Student: The target is the preprotein translocase subunit SecB from Eubacteriales: MSEQNQSVLSFSHIVFDELSFKRLGFRQPDEQEIKTTIGCTVRSFAANQYGVTLTVQANKPSEYDASVQLTGYCEINDDFPQRDLILRENAAAILYPYARSALSLLTAQPETTPIVLPVVNIHDLAKNAASDNSSVS

The starting nanobody is: QVQLQESGGGLVQAGGSLRLSCAASGSTSSIFSMGWYRQAPGKLRELVAAISFGVSTYYADSVKGRFTISRDNAKNTVYLQMNSLKAEDTAVYYCNARTLRGLSIYSYWGQGTQVTVSS

The predicted pose of the binder on its target:
């Protein structure tokens, strides 16, 4: 007989808040790397209910700026004291593939160096989320 | 369902080393994160180290530079190499695995293995 294993975190929905691409120039035969930054913020709406926002920004020098922002709305069913780590680590695992797909789509066009996001550093996302939105004690 | 089996705990002198192992079996293809938590008597369980997406790692500040987590994907096994052990590291260490199904994350725990660091 299976245990009563409830999920520790469930998203009700994920929305894109921003999908943007701004062309600066056409693809160049150069070696300049695509610069990326990833940010994660957490907002509490009620007990155990959170909004987790992932922002990914990419710049290919002289070619483009691209940005994706998406928010997942979720509930935590786990009463562990390290709730912020569960939010950051686990929510990022769900959200990041959506951001990766969106950035790939935005750069999948002629005269554009395609972007392939690296393996995400979950711990950087988790650390930033805790410091940015833990003003509520 | 995921089953986790820990091994490698025991008694060790301060400054010594231990290596914990956790083998996952069952529906392991959906695991995206494995890690180690610890709980000392009278304290809350705390995250010690985790490995996600196969290569990303996390370490609690209290163990950075002393502990190393690694994973053998072929064996669905994670290891925690614990060096320069201190009395404060004494705890029951629990293996944890997280799986993704749809938009939900599920957590699975081992039974725990005792680590005792003596002076």

Tutor: All structures and binding effects here come from computation rather than measurement.

Student: Numbering sequentially along each chain, the first step is Leu103→Val/Ser104→Lys in the binder's CDR3. Leu103 packs against the target's Phe11 and pairs backbones with it, while Ser104 hydrogen-bonds to Ser10. Is this predicted to enhance affinity, reduce it, or neither?

Tutor: Reduce it, and no reliable binding pose emerges. Shorter, branched valine may fit Phe11 poorly, though the substitutions aren't tested separately.

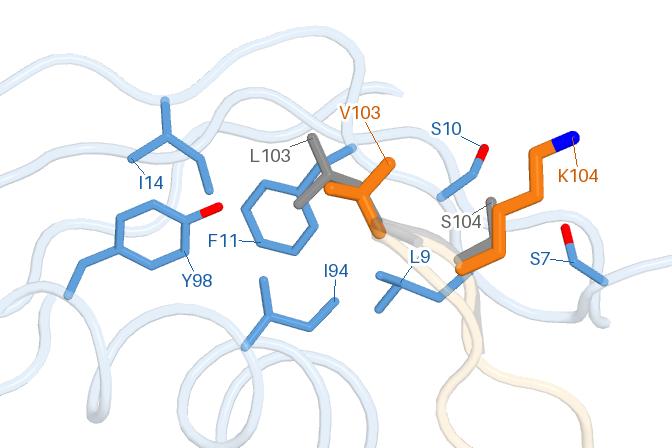
Leu103→Val/Ser104→Lys near the target's Ser10 and Phe11, with old side chains gray, new ones orange and target residues blue. Only one of the repeated predictions is pictured each time, with dashes for its possible hydrogen bonds; the text follows the consensus of the predictions, so the two can differ.

Student: Next is Leu100→Ile/Ser104→Lys. Leu100, also in CDR3, touches the target's Ile94. Is the predicted effect positive, negative or null?

Tutor: Positive, so this becomes the template. Ile100 contacts both Ala93 and Ile94 on a target helix, Lys104 lies against Ser7 and Ser10, and the binder's Ile105 gains packing with Leu9. Broader packing may explain the gain. Since lysine is accommodated here, valine is the likelier culprit in the previous step.

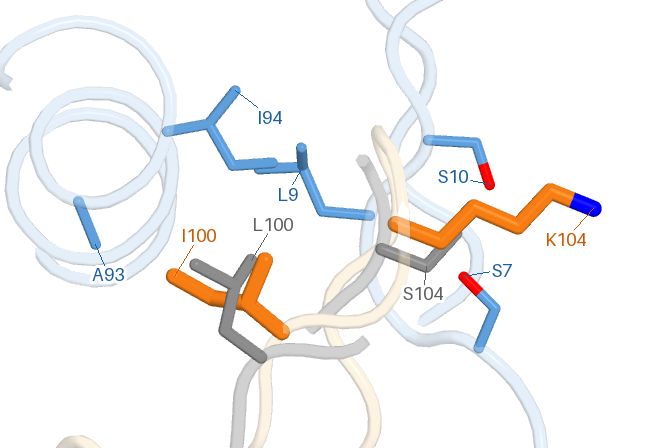
Leu100→Ile/Ser104→Lys with the target's Ser7, Ser10, Ala93 and Ile94.

Student: In CDR3, Arg98 grazes the target's Phe80, Ile86 and Asn90, and Tyr106 covers Asn5, Gln6 and Ser7. Is Arg98→Leu/Tyr106→Ser predicted to bind more strongly?

Tutor: No, more weakly. Leu98 packs against Ile86 and Ser106 hydrogen-bonds to Asn5, but the binder's Lys104 loses Ser10. One small polar group may not replace a ring's broad coverage, and losing arginine's charge could matter too.

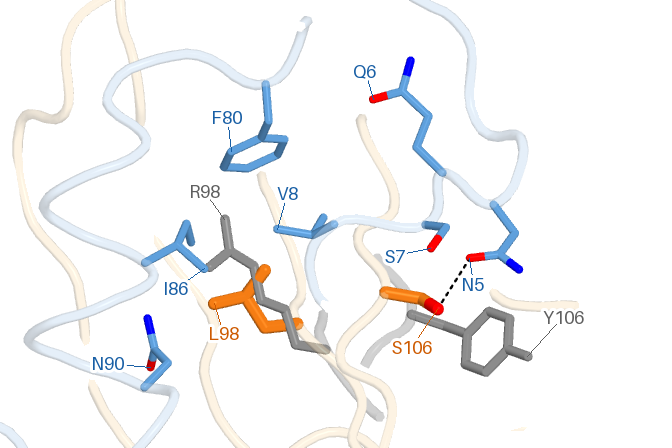
Arg98→Leu/Tyr106→Ser with the target's Asn5, Gln6, Ser7 and Ile86.

Student: Phe32 in CDR1 rests on the target's Asn90 and Ala93. Is Phe32→Ile/Tyr106→Leu bad news for predicted binding?

Tutor: No, it's neutral news, and the template stays. Ile32 keeps only Asn90, and Leu106 only Ser7. The pose shifts and the binder's Ser107 gains a backbone hydrogen bond with the target's Gln6, perhaps offsetting the lost packing.

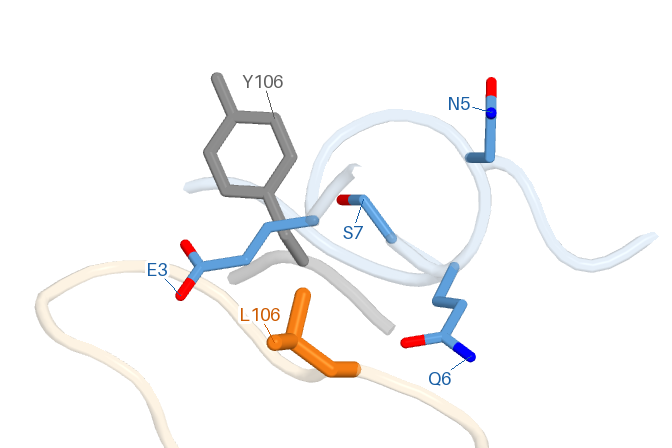
Tyr106→Leu beside the target's Asn5, Gln6 and Ser7.

Student: In CDR3, Ile105 pairs backbones with the target's Val8 and Leu9, and packs against those two, Asn90 and Ile94. Tyr108 just brushes Asn5. Is Ile105→Pro/Tyr108→Asp expected to outperform the template?

Tutor: No, it underperforms badly, with no dependable pose. Proline lacks the backbone NH used in strand pairing and cannot fill space as isoleucine does. That is a plausible cause, though Asp108 may contribute.

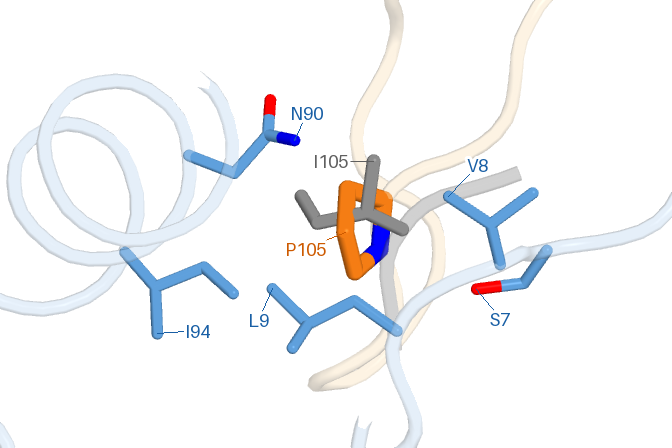
Ile105→Pro near the target's Val8, Leu9, Asn90 and Ile94.

Student: Val55 in CDR2 has no lasting target contact, and Ser107 in CDR3 touches the target's Val8. Is the prediction for Val55→Gly/Ser107→Ala better, worse or a tie?

Tutor: Better, and both substitutions carry forward. Gly55 still makes no lasting contact, Ala107 stays against Val8, and the binder's Ser33 gains a hydrogen bond to the target's Glu89. Alanine may suit a nonpolar neighbor, or glycine may relax CDR2.

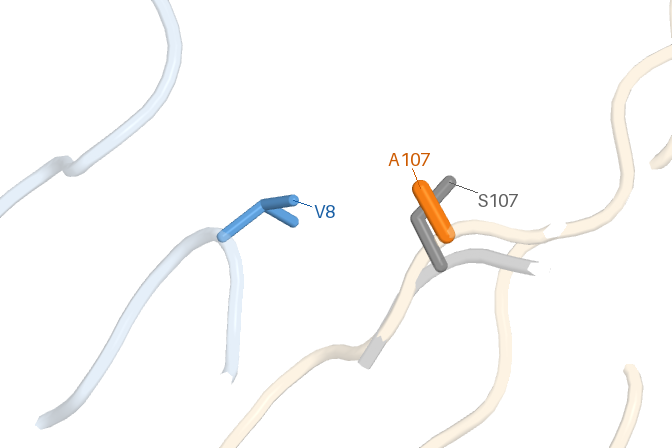
Ser107→Ala beside the target's Val8.

Student: In this template, CDR2's Ser52 touches the target's His123, and Arg98 forms a salt bridge with Asp78. How would you classify the predicted affinity of Ser52→Tyr/Arg98→Lys?

Tutor: Reduced. Tyr52 contacts His123 and hydrogen-bonds to Glu89, but the binder's Ser33 loses its bond to that glutamate. Lys98 drops the salt bridge and only skims Glu89 and Asn90. Charge alone may not substitute for arginine's reach and forked tip.

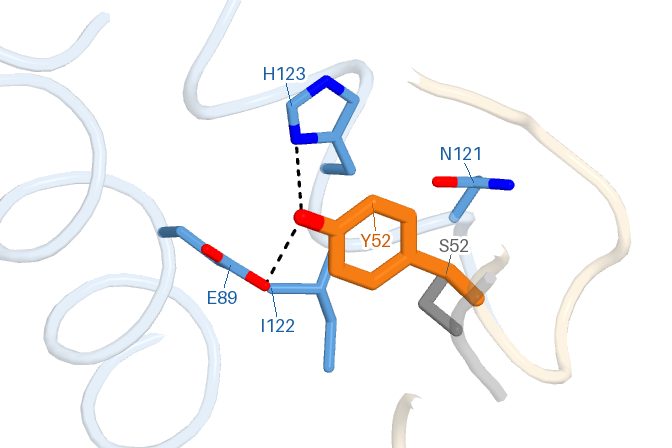
Ser52→Tyr with the target's Glu89 and His123.

Student: Thr57 in CDR2 hardly meets the target's His123. What is the predicted effect of Ser52→Asp/Thr57→Ala?

Tutor: Essentially null, so the template stays. Asp52 hydrogen-bonds to the backbone of the target's Ile122 and packs against it and His123, while Ala57 remains marginal. The binder's Ser33 again loses Glu89, so gains and losses may cancel.

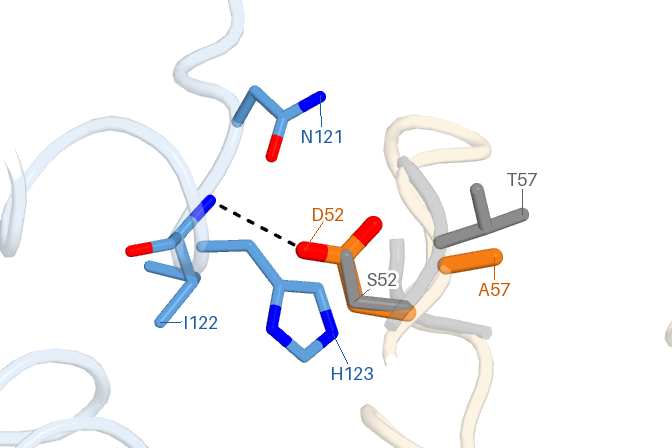
Ser52→Asp/Thr57→Ala near the target's Ile122 and His123.

Student: Ile105 still sits among the target's Val8, Leu9, Asn90 and Ile94, with Tyr106 against Gln6 and Ser7. Is Ile105→Asp/Tyr106→Asn a stronger binder in the predictions?

Tutor: No, far weaker, and its pose is uncertain. Aspartate keeps the backbone NH but would put a charge among mostly nonpolar side chains, which is probably costly. The tyrosine ring disappears too.

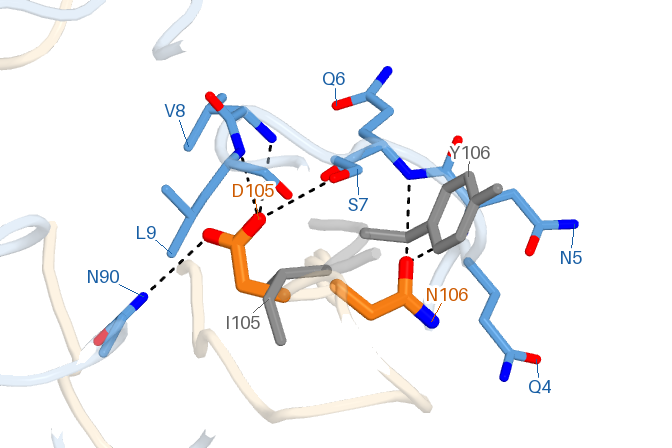
Ile105→Asp/Tyr106→Asn near the target's Gln6, Ser7, Val8 and Leu9.

Student: Arg101 in CDR3 has no persistent target contact. Does predicted binding suffer with Arg101→Lys/Tyr106→Arg?

Tutor: Yes, greatly. Lys101 likewise stays clear, and Arg106 only brushes the target's Gln6, Ser7 and Val8. The binder's Ala107 gains a backbone bond with Gln6, but Lys104 loses Ser7 and Ser33 loses Glu89. Flexible, charged arginine may cover this stretch less well than tyrosine.

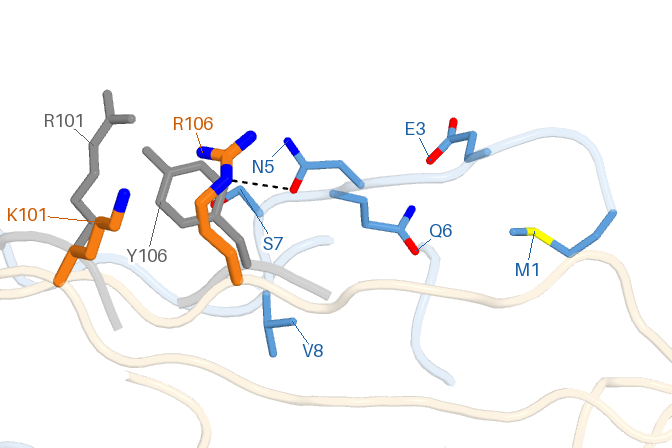
Arg101→Lys/Tyr106→Arg with the target's Gln6, Ser7 and Val8.

Student: Tyr58 in CDR2 lies against the target's Leu85 and His123. Would Tyr58→Asn/Tyr106→Arg be expected to beat the template?

Tutor: No, it falls short. Asn58 scarcely reaches Leu85, and Arg106 packs only against Ser7. The binder's Ala107 loses Val8, and Lys104 and Ser33 lose the same partners as before. Both Arg106 variants fare poorly, which casts suspicion on it without isolating it.

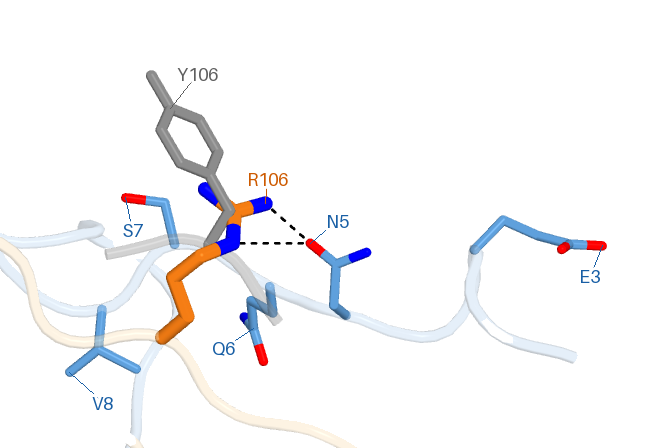
Tyr106→Arg beside the target's Gln6, Ser7 and Val8.

Student: Phe32 touches the target's Asn90 and Ala93, and CDR2's Ser56 hydrogen-bonds to Asn121. Which tag does the prediction give Phe32→Leu/Ser56→Asp: better, worse or tie?

Tutor: Worse, by a wide margin. Leu32 keeps only Ala93, and Asp56 touches Asn121 without the hydrogen bond. The binder's Ser33 and Leu47 lose their bonds to Glu89 and Gln82. Since Ile32 was tolerated in another pairing, a new negative charge near the target's Glu89 is one possible cause.

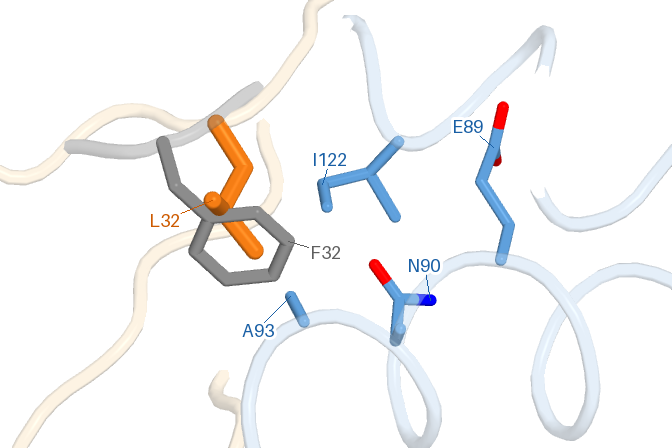
Phe32→Leu near the target's Asn90 and Ala93.

Student: Tyr58 contacts the target's Leu85 and His123, and Ile100 now contacts Ala93. Is Tyr58→Val/Ile100→Leu modelled as affinity-enhancing, affinity-reducing or neutral?

Tutor: Strongly affinity-reducing. Val58 has no stable contact, and Leu100, the original residue, trades Ala93 for Ile94. Giving up the ring's packing with nothing in return may hurt, as may undoing part of an earlier gain.

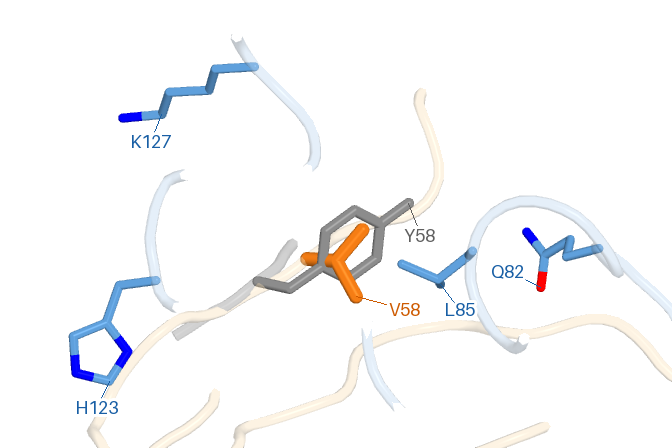
Tyr58→Val with the target's Leu85 and His123.

Student: Ser52 touches the target's His123, while Leu103 pairs backbones with Phe11 and packs against it and Tyr98. Which way does Ser52→Gln/Leu103→Phe move predicted affinity?

Tutor: Downward. Phe103 keeps those contacts and adds Ile14, while Gln52 exchanges His123 for Glu89, and the binder's Ser33 loses its hydrogen bond. The contacts don't clearly explain the drop, though either larger side chain might crowd its site.

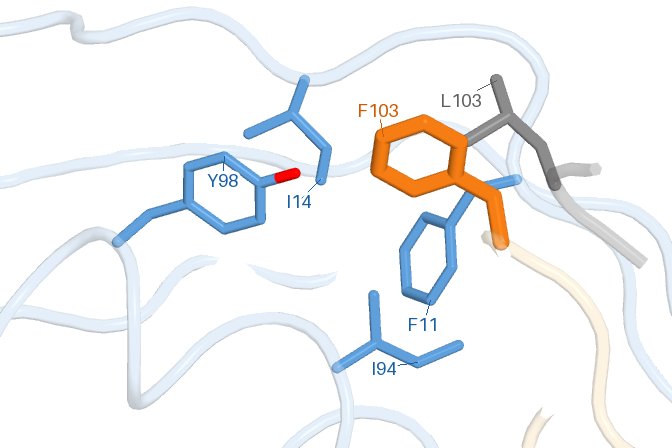
Leu103→Phe among the target's Phe11, Ile14 and Tyr98.

Student: Ser33 in CDR1 hydrogen-bonds to the target's Glu89, and Tyr58 lies on Leu85 and His123. Is Ser33→Met/Tyr58→Pro predicted to be a stronger binder?

Tutor: Yes, much stronger, and it becomes the template. Met33 packs against Ile86 and Glu89, while Pro58 only grazes Leu85 and Ile86. In the binder's framework, Tyr37 and Leu47 take over from Trp109 against the target's Phe80, and Glu46 hydrogen-bonds to Gln82. Methionine's nonpolar reach and this resettled framework may outweigh the lost ring, but neither substitution earns the credit alone.

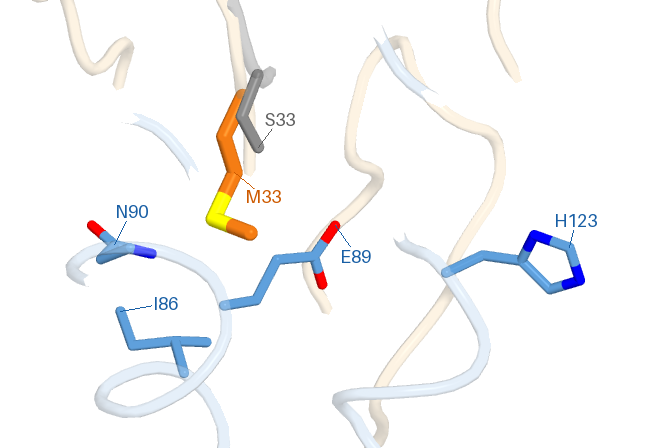
Ser33→Met with the target's Ile86 and Glu89.

Student: With Met33 on the target's Ile86 and Glu89, and Tyr106 along Asn5, Gln6 and Ser7, is Met33→Pro/Tyr106→Thr bad news in the predictions?

Tutor: Yes, binding suffers severely, and no trustworthy pose remains. Proline may distort CDR1 while removing methionine's packing, and threonine offers far less surface than tyrosine.

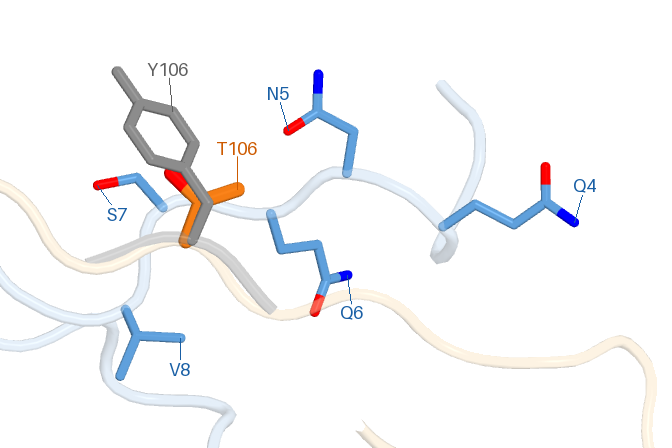
Tyr106→Thr near the target's Asn5, Gln6 and Ser7.

Student: Which design is best overall?

Tutor: The one carrying Ser33→Met/Val55→Gly/Tyr58→Pro/Leu100→Ile/Ser104→Lys/Ser107→Ala. It is predicted to bind far better than the starting nanobody, with a confidently modelled interface. Its sequence is: QVQLQESGGGLVQAGGSLRLSCAASGSTSSIFMMGWYRQAPGKLRELVAAISFGGSTPYADSVKGRFTISRDNAKNTVYLQMNSLKAEDTAVYYCNARTIRGLKIYAYWGQGTQVTVSS

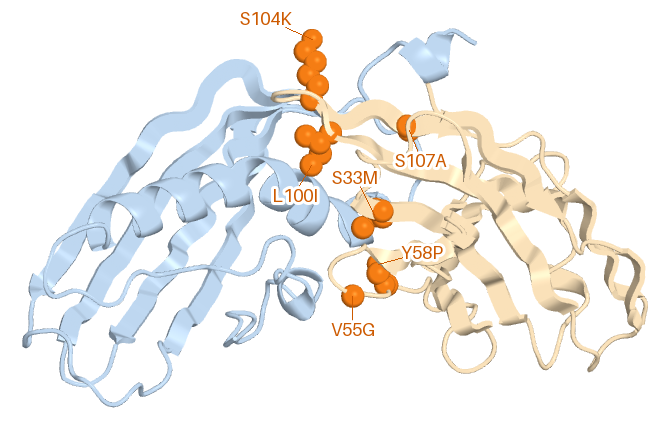
The final complex, with the target pale blue, the binder pale orange and side chains that differ from the start as orange spheres.

Student: What does this target want from a binder?

Tutor: The predictions favor a CDR3 that pairs backbones with the target's Val8, Leu9 and Phe11, using hydrophobic Leu103 and Ile105. Beside them, they favor Lys104 over the target's serines, a broad ring at 106 and small Ala107 against Val8.

Against the target's helical surface from Ile86 to Ile94, they favor nonpolar bulk from the binder's Phe32, Met33 and Ile100. The binder's Arg98 bridges to Asp78, its small polar Ser52 and Ser56 hydrogen-bond to Glu89, and its framework meets Phe80 and Gln82. Tyr58 proves dispensable when Pro58 accompanies Met33.

Because substitutions come in pairs, the cautions are inferences. The predictions disfavor proline or aspartate at binder position 105, proline at 33, valine at 103, aspartate at 56, larger side chains at 52, replacing Arg98, and arginine or small polar residues at 106.